# Designing a minibinder against an archaeal RNA 2',3'-cyclic phosphodiesterase

The target is an RNA 2',3'-cyclic phosphodiesterase from Archaea, and the sequence used here may be one domain of it. The binder is a 64-residue helical minibinder. Each design below changes the best one so far, called the template. All structures and outcomes here are computed by a prediction model, not measured, and may not reflect real binding.

Target sequence: MRTFISIDLPKEIKDYLYEIQNKLKSLPAKIKWTSKKTLHLCLFFIGEINENKLQQIKEKLNNIKFKKFEAYLDKIGFFPDENYIRIIWVGLNPKNKIIELQQKIDSELLDLIKRDKEFKVHITLGRVKFIKNKQEFKEKAKINIEKKSFQINEFKLIQSVLTKDGPQYKDLEVYKLK

Starting binder sequence: DEAVEELLDELFADPIFMSYVPAEELVAKFRRRGLSREQMAVVLYVAGYDIREFLARYWDEIQR

Predicted complex (target, then binder):
Amino acid sequence: MRTFISIDLPKEIKDYLYEIQNKLKSLPAKIKWTSKKTLHLCLFFIGEINENKLQQIKEKLNNIKFKKFEAYLDKIGFFPDENYIRIIWVGLNPKNKIIELQQKIDSELLDLIKRDKEFKVHITLGRVKFIKNKQEFKEKAKINIEKKSFQINEFKLIQSVLTKDGPQYKDLEVYKLK
Amino acid sequence: DEAVEELLDELFADPIFMSYVPAEELVAKFRRRGLSREQMAVVLYVAGYDIREFLARYWDEIQR
């Protein structure tokens, strides 16, 4: 089963991000937008695992103790960089608290799952297929993101099932912060 | 580049891969498609990998 660890976004945050996606539809580019229901903050991608490895991961994740905290949306960003835009995302702060939580997860799973690249705090809004006008894109992409805040009270172990109608995300386990 | 765009379309069919593409997925795709080093470099850059480090680590596995 394909699995990952994430923080759920509250409805009002998803509604706002969807509103931002709608504003960005005026960009002179062909973009495939993330569906509202699959908007997420991924902390750790696990990949394809069997039931035995799933149980080992659940046991490891139970060891994590972390204080709940408030996070807020930050600015629009791009991957891989501002001169070659293929992914549009929204950032989150405080980055240090989110990174600290991710590092505890990474440390607990070190012997079970190998990470191949650096963790970056982001919520993907869409994939850019091509840009029709780079100057206009840069001007229109300069939108302000309201600092909408929410509590991070838990993280979840999620199963991803790709269907013909898109991915379906199912909760496998919930881990409460204190 | 049409070959690069086709691979990116395939990879990003699941939006979780826009957050993280696992190295084994890329290795499998590269092996199957016979991309040039330059084409692989573009895909790796988009996926957020260090191109030189990735190719040094996985080159033999990508090449049969």
């Amino acid at each position: 089963m394909r699995t990952f660890i994430s923080i759920d976004l509250p409805k009002e945050i998803k509604d706002y991000l969807y509103e931002i996606q709608n504003k960005l539809k005026s960009l002179p580019a062909k973009i495939k937008w993330t569906s509202k229901k699959t908007l997420h903050l991924c902390l750790f991608f696990i990949g394809e695992i069997n039931e035995n490895k799933l149980q080992q991961i659940k046991e490891k994740l139970n060891n994590i103790k972390f204080k709940k905290f408030e996070a807020y949306l930050d600015k629009i960003g791009f991957f891989p960089d501002e001169n070659y835009i293929r992914i549009i995302w929204v950032g989150l702060n405080p980055k240090n608290k989110i990174i600290e939580l991710q590092q505890k997860i990474d440390s607990e799973l070190l012997d079970l799952i190998k990470r191949d690249k650096e963790f970056k705090v982001h919520i993907t809004l869409g994939r850019v297929k091509f840009i029709k006008n780079k100057q206009e894109f840069k001007e229109k992409a300069k939108i302000n993101i309201e600092k909408k805040s929410f509590q991070i009270n838990e993280f979840k172990l999620i199963q991803s099932v790709l269907t013909k109608d898109g991915p379906q995300y199912k909760d496998l386990e919930v881990y409460k912060l204190k | 580049d049409e070959a690069v765009e086709e691979l990116l379309d395939e990879l990003f069919a699941d939006p979780i891969f826009m957050s993280y593409v696992p190295a084994e997925e890329l290795v499998a795709k590269f092996r199957r498609r016979g991309l040039s080093r330059e084409q692989m470099a573009v895909v790796l850059y988009v996926a957020g990998y260090d191109i030189r480090e990735f190719l040094a680590r996985y080159w033999d596995e990508i090449q049969r």

## The site on the target

The target's surface here mixes positive charge with greasy patches. Arg2, Arg86, Arg127 and Lys129 supply much of the charge, while Phe4, Phe45, Phe79 and Ile87 offer nonpolar surface. Near Lys114 and Lys117 sits one acidic residue, Asp116.

In the starting design, helix 1 of the binder faces the target's arginines, the loop after it (residues 14 to 22) crosses the phenylalanines, and helix 3 meets target Tyr84. Helices 2 and 4 approach target Asp116.

## The loop after helix 1, and helix 4

The first design carries Ser19Val, Ala23Ser and Ile51Pro. Binder Ser19 hydrogen-bonds to target His40, Ala23 packs against target Asp116, and Ile51, in helix 4, has no steady contact. Predicted affinity is lower, so the template stays. Val19 now packs on target Cys42 and Ser23 hydrogen-bonds to Asp116. The lost bond to His40 may matter, as may a proline placed in a helix, but the three changes can't be separated.

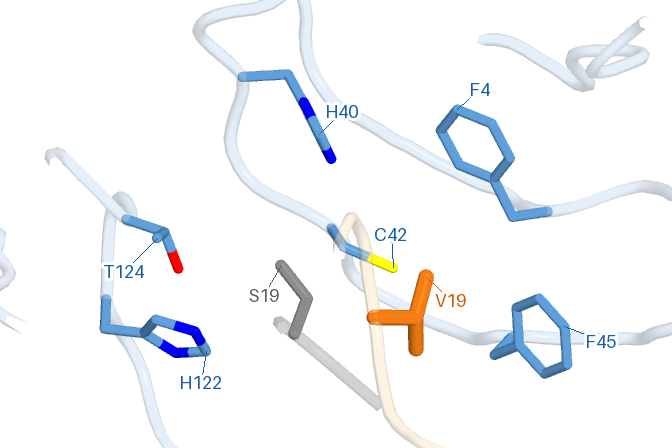
Ser19Val in close-up, with the old side chain gray, the new one orange and target residues His40, Cys42 and Phe45 among those in blue. Only one of the repeated predictions is pictured each time, with dashes for its possible hydrogen bonds; the description keeps to bonds found in a majority of the models.

Next come Leu8Lys, Ala13Ser and Arg57Tyr. Leu8 lightly touches target Arg86 and Arg127, Ala13 has no steady contact, and Arg57 forms a salt bridge with target Asp116 while sitting close to the like-charged Lys114. The predicted effect is strongly negative, and the template is unchanged. The model no longer places this binder reliably, so there are no new contacts to read. A lysine facing two arginines would be expected to repel them, though the other two substitutions may contribute.

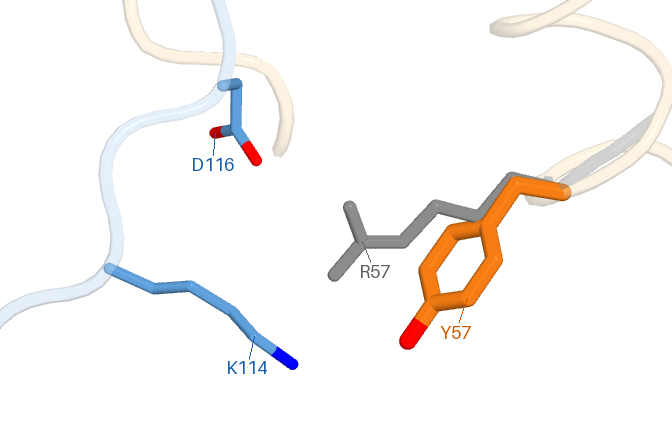
Arg57Tyr, laid onto the earlier design's pose, near target Lys114 and Asp116.

## The acidic face of helix 1

Glu5Gln stands alone. Glu5 forms salt bridges with target Arg86 and Arg127. Predicted affinity is lower, and the template holds. Gln5 only grazes Arg86, and although binder Asp9 picks up a salt bridge with that arginine, contacts made by Asp14 and Phe17 are lost. The likely reason is charge: glutamine is close to glutamate in size but cannot form a salt bridge.

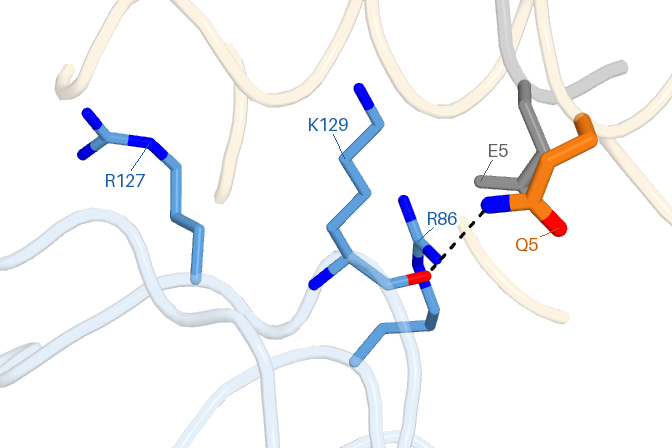
Glu5Gln beside target Arg86, Arg127 and Lys129.

The following design combines Phe12Met, Pro15Asn and Gly48Asp. Phe12 packs on target Ile87 and Arg127, Pro15 packs on target Pro167, and Gly48 brushes target Lys117. This one is predicted to bind less well, leaving the template in place. Met12 keeps both of Phe12's contacts, Asn15 moves to target Thr34 with a backbone hydrogen bond to Thr124, and Asp48 gains a salt bridge with Lys120. Binder Phe17 and Met18 lose packing, however, which suggests that the loop settles less well. No single substitution can be blamed.

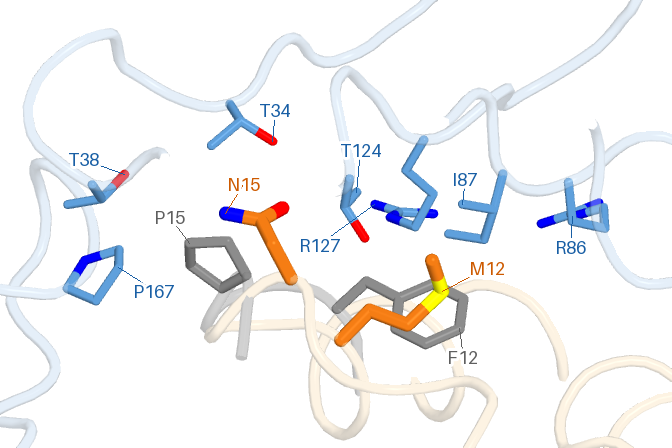
Pro15Asn and Phe12Met near target Ile87, Thr124, Arg127 and Pro167.

## The aromatic and nonpolar loop residues

Phe17Tyr is a single substitution in the loop. Phe17 packs on target Arg2 and Phe45. Predicted affinity is higher, and this design becomes the template. Tyr17 keeps both packing contacts and adds a hydrogen bond to Arg2. The probable gain is that the hydroxyl gives the ring a polar partner without costing it its nonpolar one.

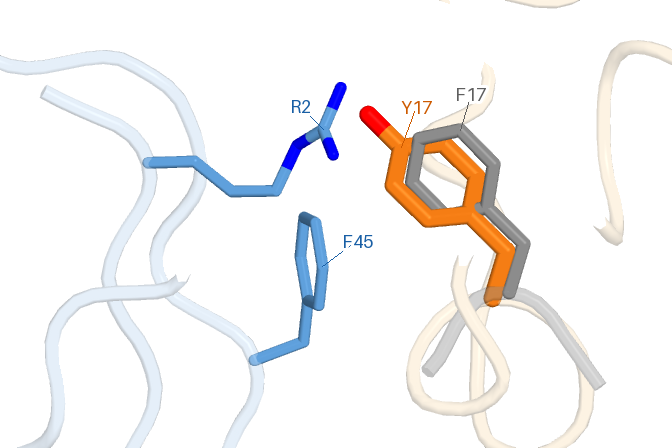
Phe17Tyr with target Arg2 and Phe45.

The next design reverses that change, with Tyr17Phe, and adds Phe12Leu and Ile16Ala. In the template, Phe12 packs on target Arg127, Tyr17 makes the contacts just described, and Ile16 packs on target Phe4, His40, Cys42 and Phe45, with a backbone hydrogen bond to Tyr169. The predicted effect is negative, and the template stays. Phe17 has no steady contact this time, Ala16 only skims His40 and Tyr169, and Leu12 makes a backbone hydrogen bond to Arg127. Less nonpolar and aromatic surface at three positions plausibly weakens the packing, but the shares are unknown.

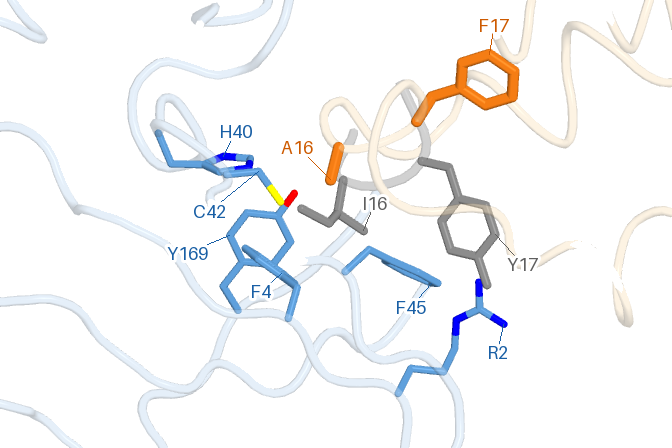
Ile16Ala and Tyr17Phe around target Arg2, Phe4, Phe45 and Tyr169.

Ile16Ala returns, now with Ser19Ile and Tyr20Asn. Ile16 has the contacts listed above. Ser19 hydrogen-bonds to target His40 and packs on Cys42, while Tyr20 packs on target Phe45 and Lys117 and hydrogen-bonds to the backbone of Asp116. Predicted affinity is higher, and all three substitutions carry forward. Ala16 still packs on Phe4 and Phe45, and Asn20 keeps Phe45. Ile19 reaches target Phe79, Lys120 and His122, with a backbone hydrogen bond to Lys117. New nonpolar contact at position 19 may outweigh what positions 16 and 20 give up, though the set was tried only together.

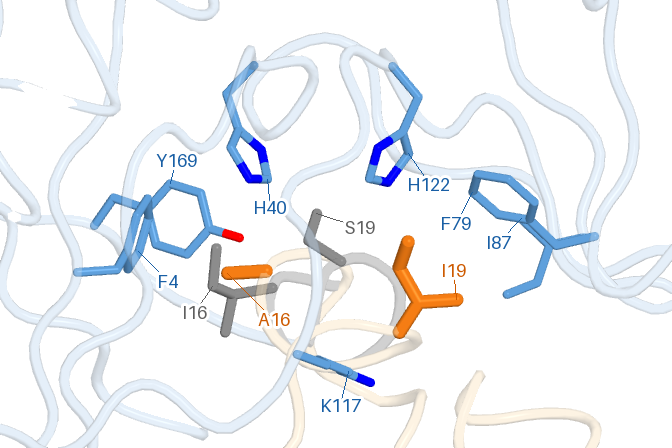
Ile16Ala and Ser19Ile near target Phe4, Phe79, Lys117 and His122.

## Helix 3 and its neighbors

Val46Gln is tested by itself. Val46 packs on target Tyr84 and Arg86. Predicted affinity is much lower, and the template is retained. Curiously, Gln46 keeps both packing contacts and adds hydrogen bonds to the same two residues, so the contacts don't explain the drop. One possibility is the cost of burying a polar amide where a nonpolar side chain sat.

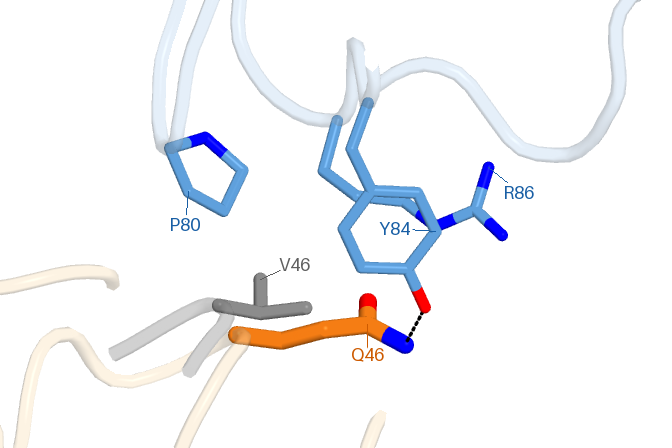
Val46Gln with target Pro80, Tyr84 and Arg86.

Glu5Asn, Leu8Val and Gly48Ala come next. Glu5 holds its salt bridges with target Arg86 and Arg127, Leu8 lightly touches the same pair, and Gly48 brushes Lys117. The predicted effect is strongly negative, so nothing carries forward. Asn5 and Val8 each make only slight contact with Arg86, while Ala48 stays near Lys117 and Lys120. Losing the charge at position 5 is a likely contributor, in line with Glu5Gln, but the design doesn't isolate it.

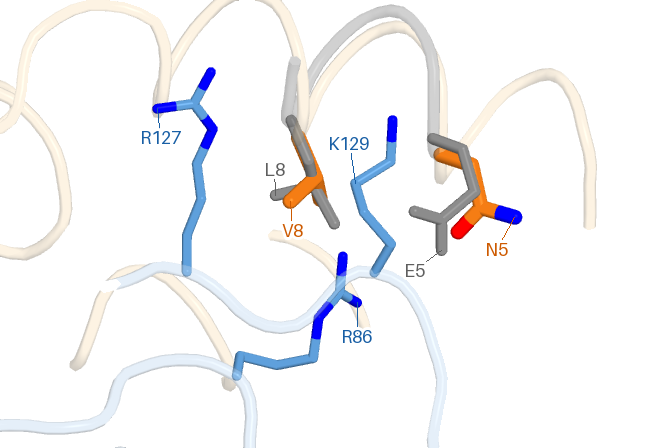
Glu5Asn and Leu8Val near target Arg86, Arg127 and Lys129.

Another design joins Ala16Val, Ala47Gly and Gly48Ala. Ala16 packs on target Phe4 and Phe45, Ala47 makes a backbone hydrogen bond to Lys117, and Gly48 sits lightly against that lysine. Predicted affinity is essentially unchanged, and the template stays. Val16 regains target His40 and Cys42, and Gly47 keeps its backbone bond, but binder Phe12 loses its packing on Ile87. Gains and losses may simply cancel.

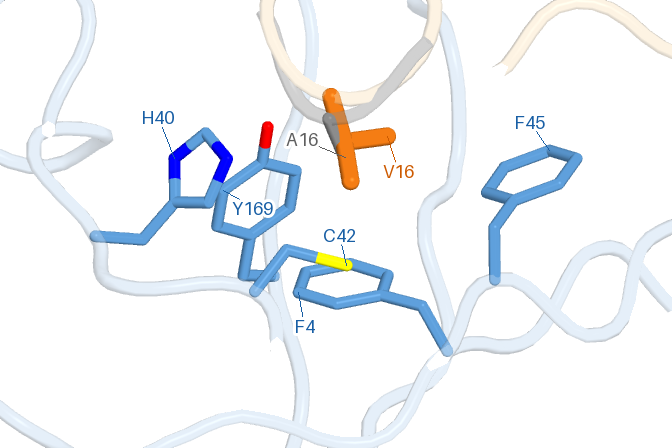
Ala16Val with target Phe4, His40, Cys42 and Phe45.

## The far side of helix 1

Ala13Arg, Met18Leu and Ser36Thr are made together. Ala13 packs on target Leu162, Met18 packs on target Ile87 and Thr124, and Ser36 has no steady contact. Predicted affinity is higher, and this becomes the template. Arg13 keeps Leu162 and hydrogen-bonds to the backbone of Thr163, Leu18 touches Ile87 and Arg127 only lightly, and Thr36 still contacts nothing. Elsewhere, binder Phe12 gains target Lys32, and Glu25 hydrogen-bonds to the backbone of Glu48. The longer, polar arginine is a reasonable source of the gain, but it is not proven by this set.

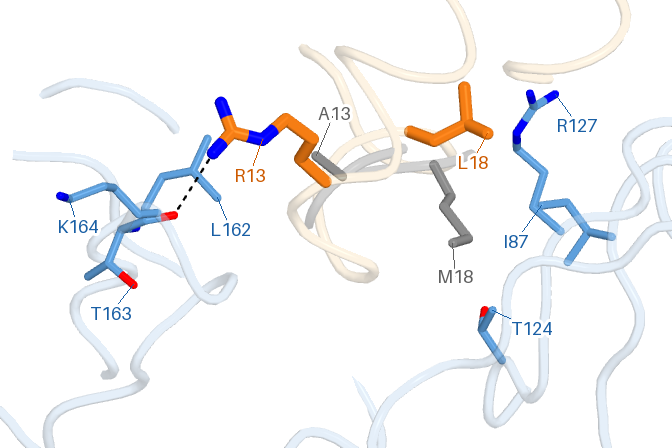
Ala13Arg and Met18Leu near target Ile87, Arg127, Leu162 and Thr163.

Phe12Leu is now tried alone. In this template Phe12 packs on target Lys32, Thr124, Gly126 and Arg127. Predicted affinity is much lower, so Phe12 stays. Leu12 packs only on Arg127, to which it also makes a backbone hydrogen bond. Leucine is smaller and lacks the flat aromatic ring, which probably leaves this pocket poorly filled.

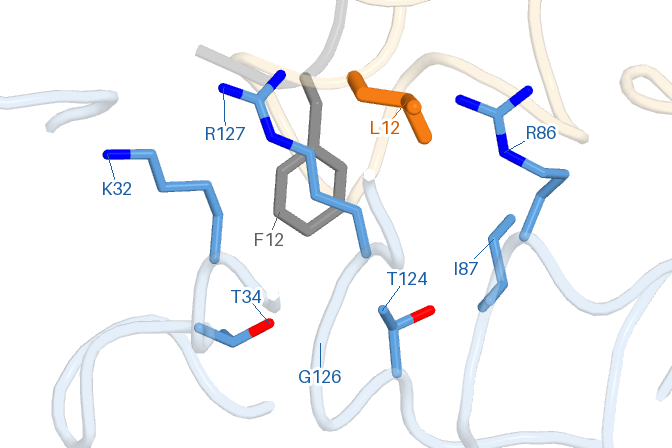
Phe12Leu with target Lys32, Thr124, Gly126 and Arg127.

## Helix 2, and helix 3 again

Ala23Ser also gets a test of its own. Ala23 makes a backbone hydrogen bond to target Asp116. The predicted effect is neutral, and the template is kept. Ser23 retains that bond and adds another to Asp116, which apparently brings little net benefit, perhaps because this edge is already satisfied.

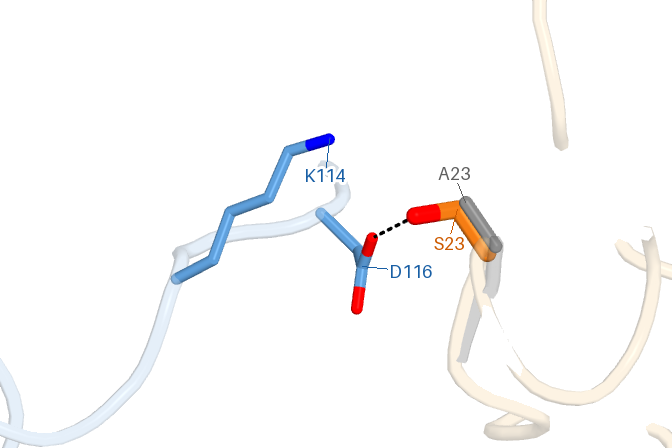
Ala23Ser beside target Lys114 and Asp116.

Then come Glu5Pro, Tyr45Phe and Gly48Pro. Glu5 has its two salt bridges, Tyr45 packs on target Pro80 and Tyr84 and hydrogen-bonds to Asp81, and Gly48 brushes Lys117. Predicted affinity is much lower, and the template remains. The binder again has no dependable placement. Proline fits poorly within a helix, so Glu5Pro may disturb helix 1 as well as remove a charge, yet the other two changes could also matter.

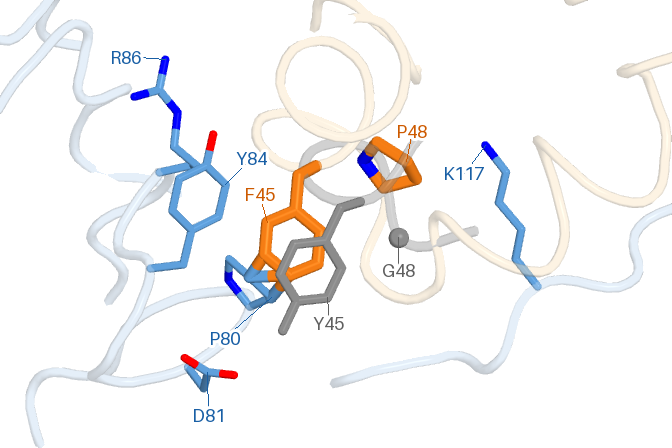
Tyr45Phe and Gly48Pro near target Pro80, Asp81, Tyr84 and Lys117.

## The edges of the interface

Ala3Glu sits near the start of helix 1, where Ala3 has no steady contact. The predicted effect is negligible, and the template is unchanged. Glu3 makes no steady contact either, so the added negative charge seems too far from the target's arginines to help.

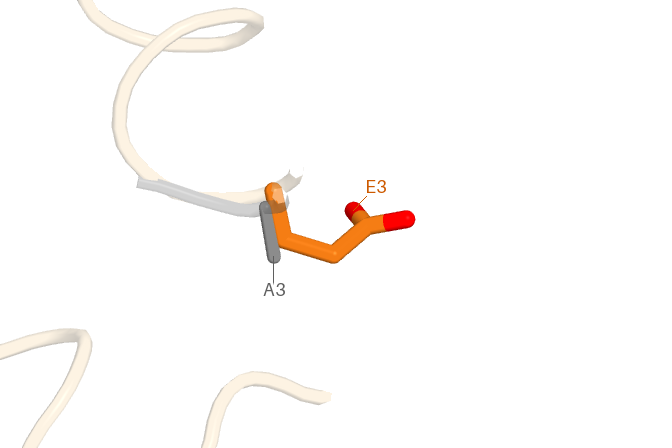
Ala3Glu, with no target residue close enough to be drawn.

The next design has Asp9Gln, Ile19Trp and Val46Ile. Asp9 forms salt bridges with target Arg127 and Lys129, Ile19 packs on Phe79 with a backbone hydrogen bond to Lys117, and Val46 packs on Arg86. Predicted affinity is lower, and the template stands. Trp19 and Ile46 both gain packing, but Gln9 merely packs on Lys129, and Glu5 loses its bridge to Arg127. Weakened charge pairing is the likeliest cause, though the larger side chains are not cleared.

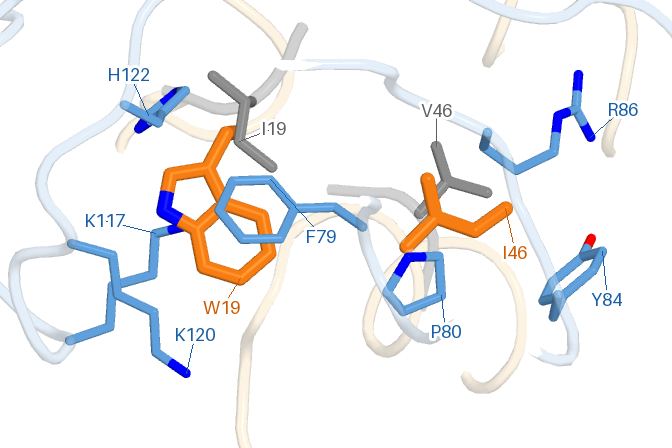
Ile19Trp and Val46Ile near target Phe79, Tyr84, Arg86 and Lys120.

The overall best is therefore the design that introduced Ala13Arg, Met18Leu and Ser36Thr on top of the earlier gains. Its predicted affinity is far higher than that of the starting design.

Best binder sequence: DEAVEELLDELFRDPAYLINVPAEELVAKFRRRGLTREQMAVVLYVAGYDIREFLARYWDEIQR

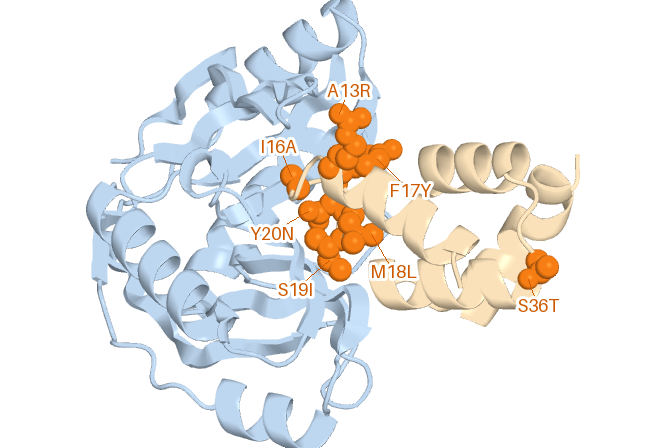
The whole complex, target pale blue and binder pale orange, with side chains that differ from the start shown as orange spheres.

## What this target wants from a binder

The predictions favor acidic side chains on helix 1 facing the target's basic cluster. Glutamate at position 5 has the clearest support, since glutamine alone lowers predicted affinity. Aspartate at 9 looks similar, but was changed only alongside others. Asp14, which pairs with target Arg2, was never varied.

Position 12 wants a full aromatic ring: leucine alone is strongly unfavorable. Position 17 favors tyrosine, which combines ring packing with a hydrogen bond to Arg2. Position 46 favors a small nonpolar side chain over glutamine, whereas isoleucine there remains unresolved.

Other preferences are softer. Isoleucine at 19 and arginine at 13 both arrived in favorable sets, so their individual shares are unknown. Position 16 accepts alanine, and valine appears no better. Alanine and serine are interchangeable at 23, and position 3 seems to lie outside the interface. Tyr45 has good contacts, but its one substitution came with two prolines.

What to avoid, on these predictions, is neutralizing Glu5, shrinking Phe12 or placing a polar amide at 46. Adding positive charge near target Arg86 and Arg127, or proline inside a helix, also looks risky, though neither was tested alone. Finally, more contacts do not guarantee higher predicted affinity, as Val46Gln shows.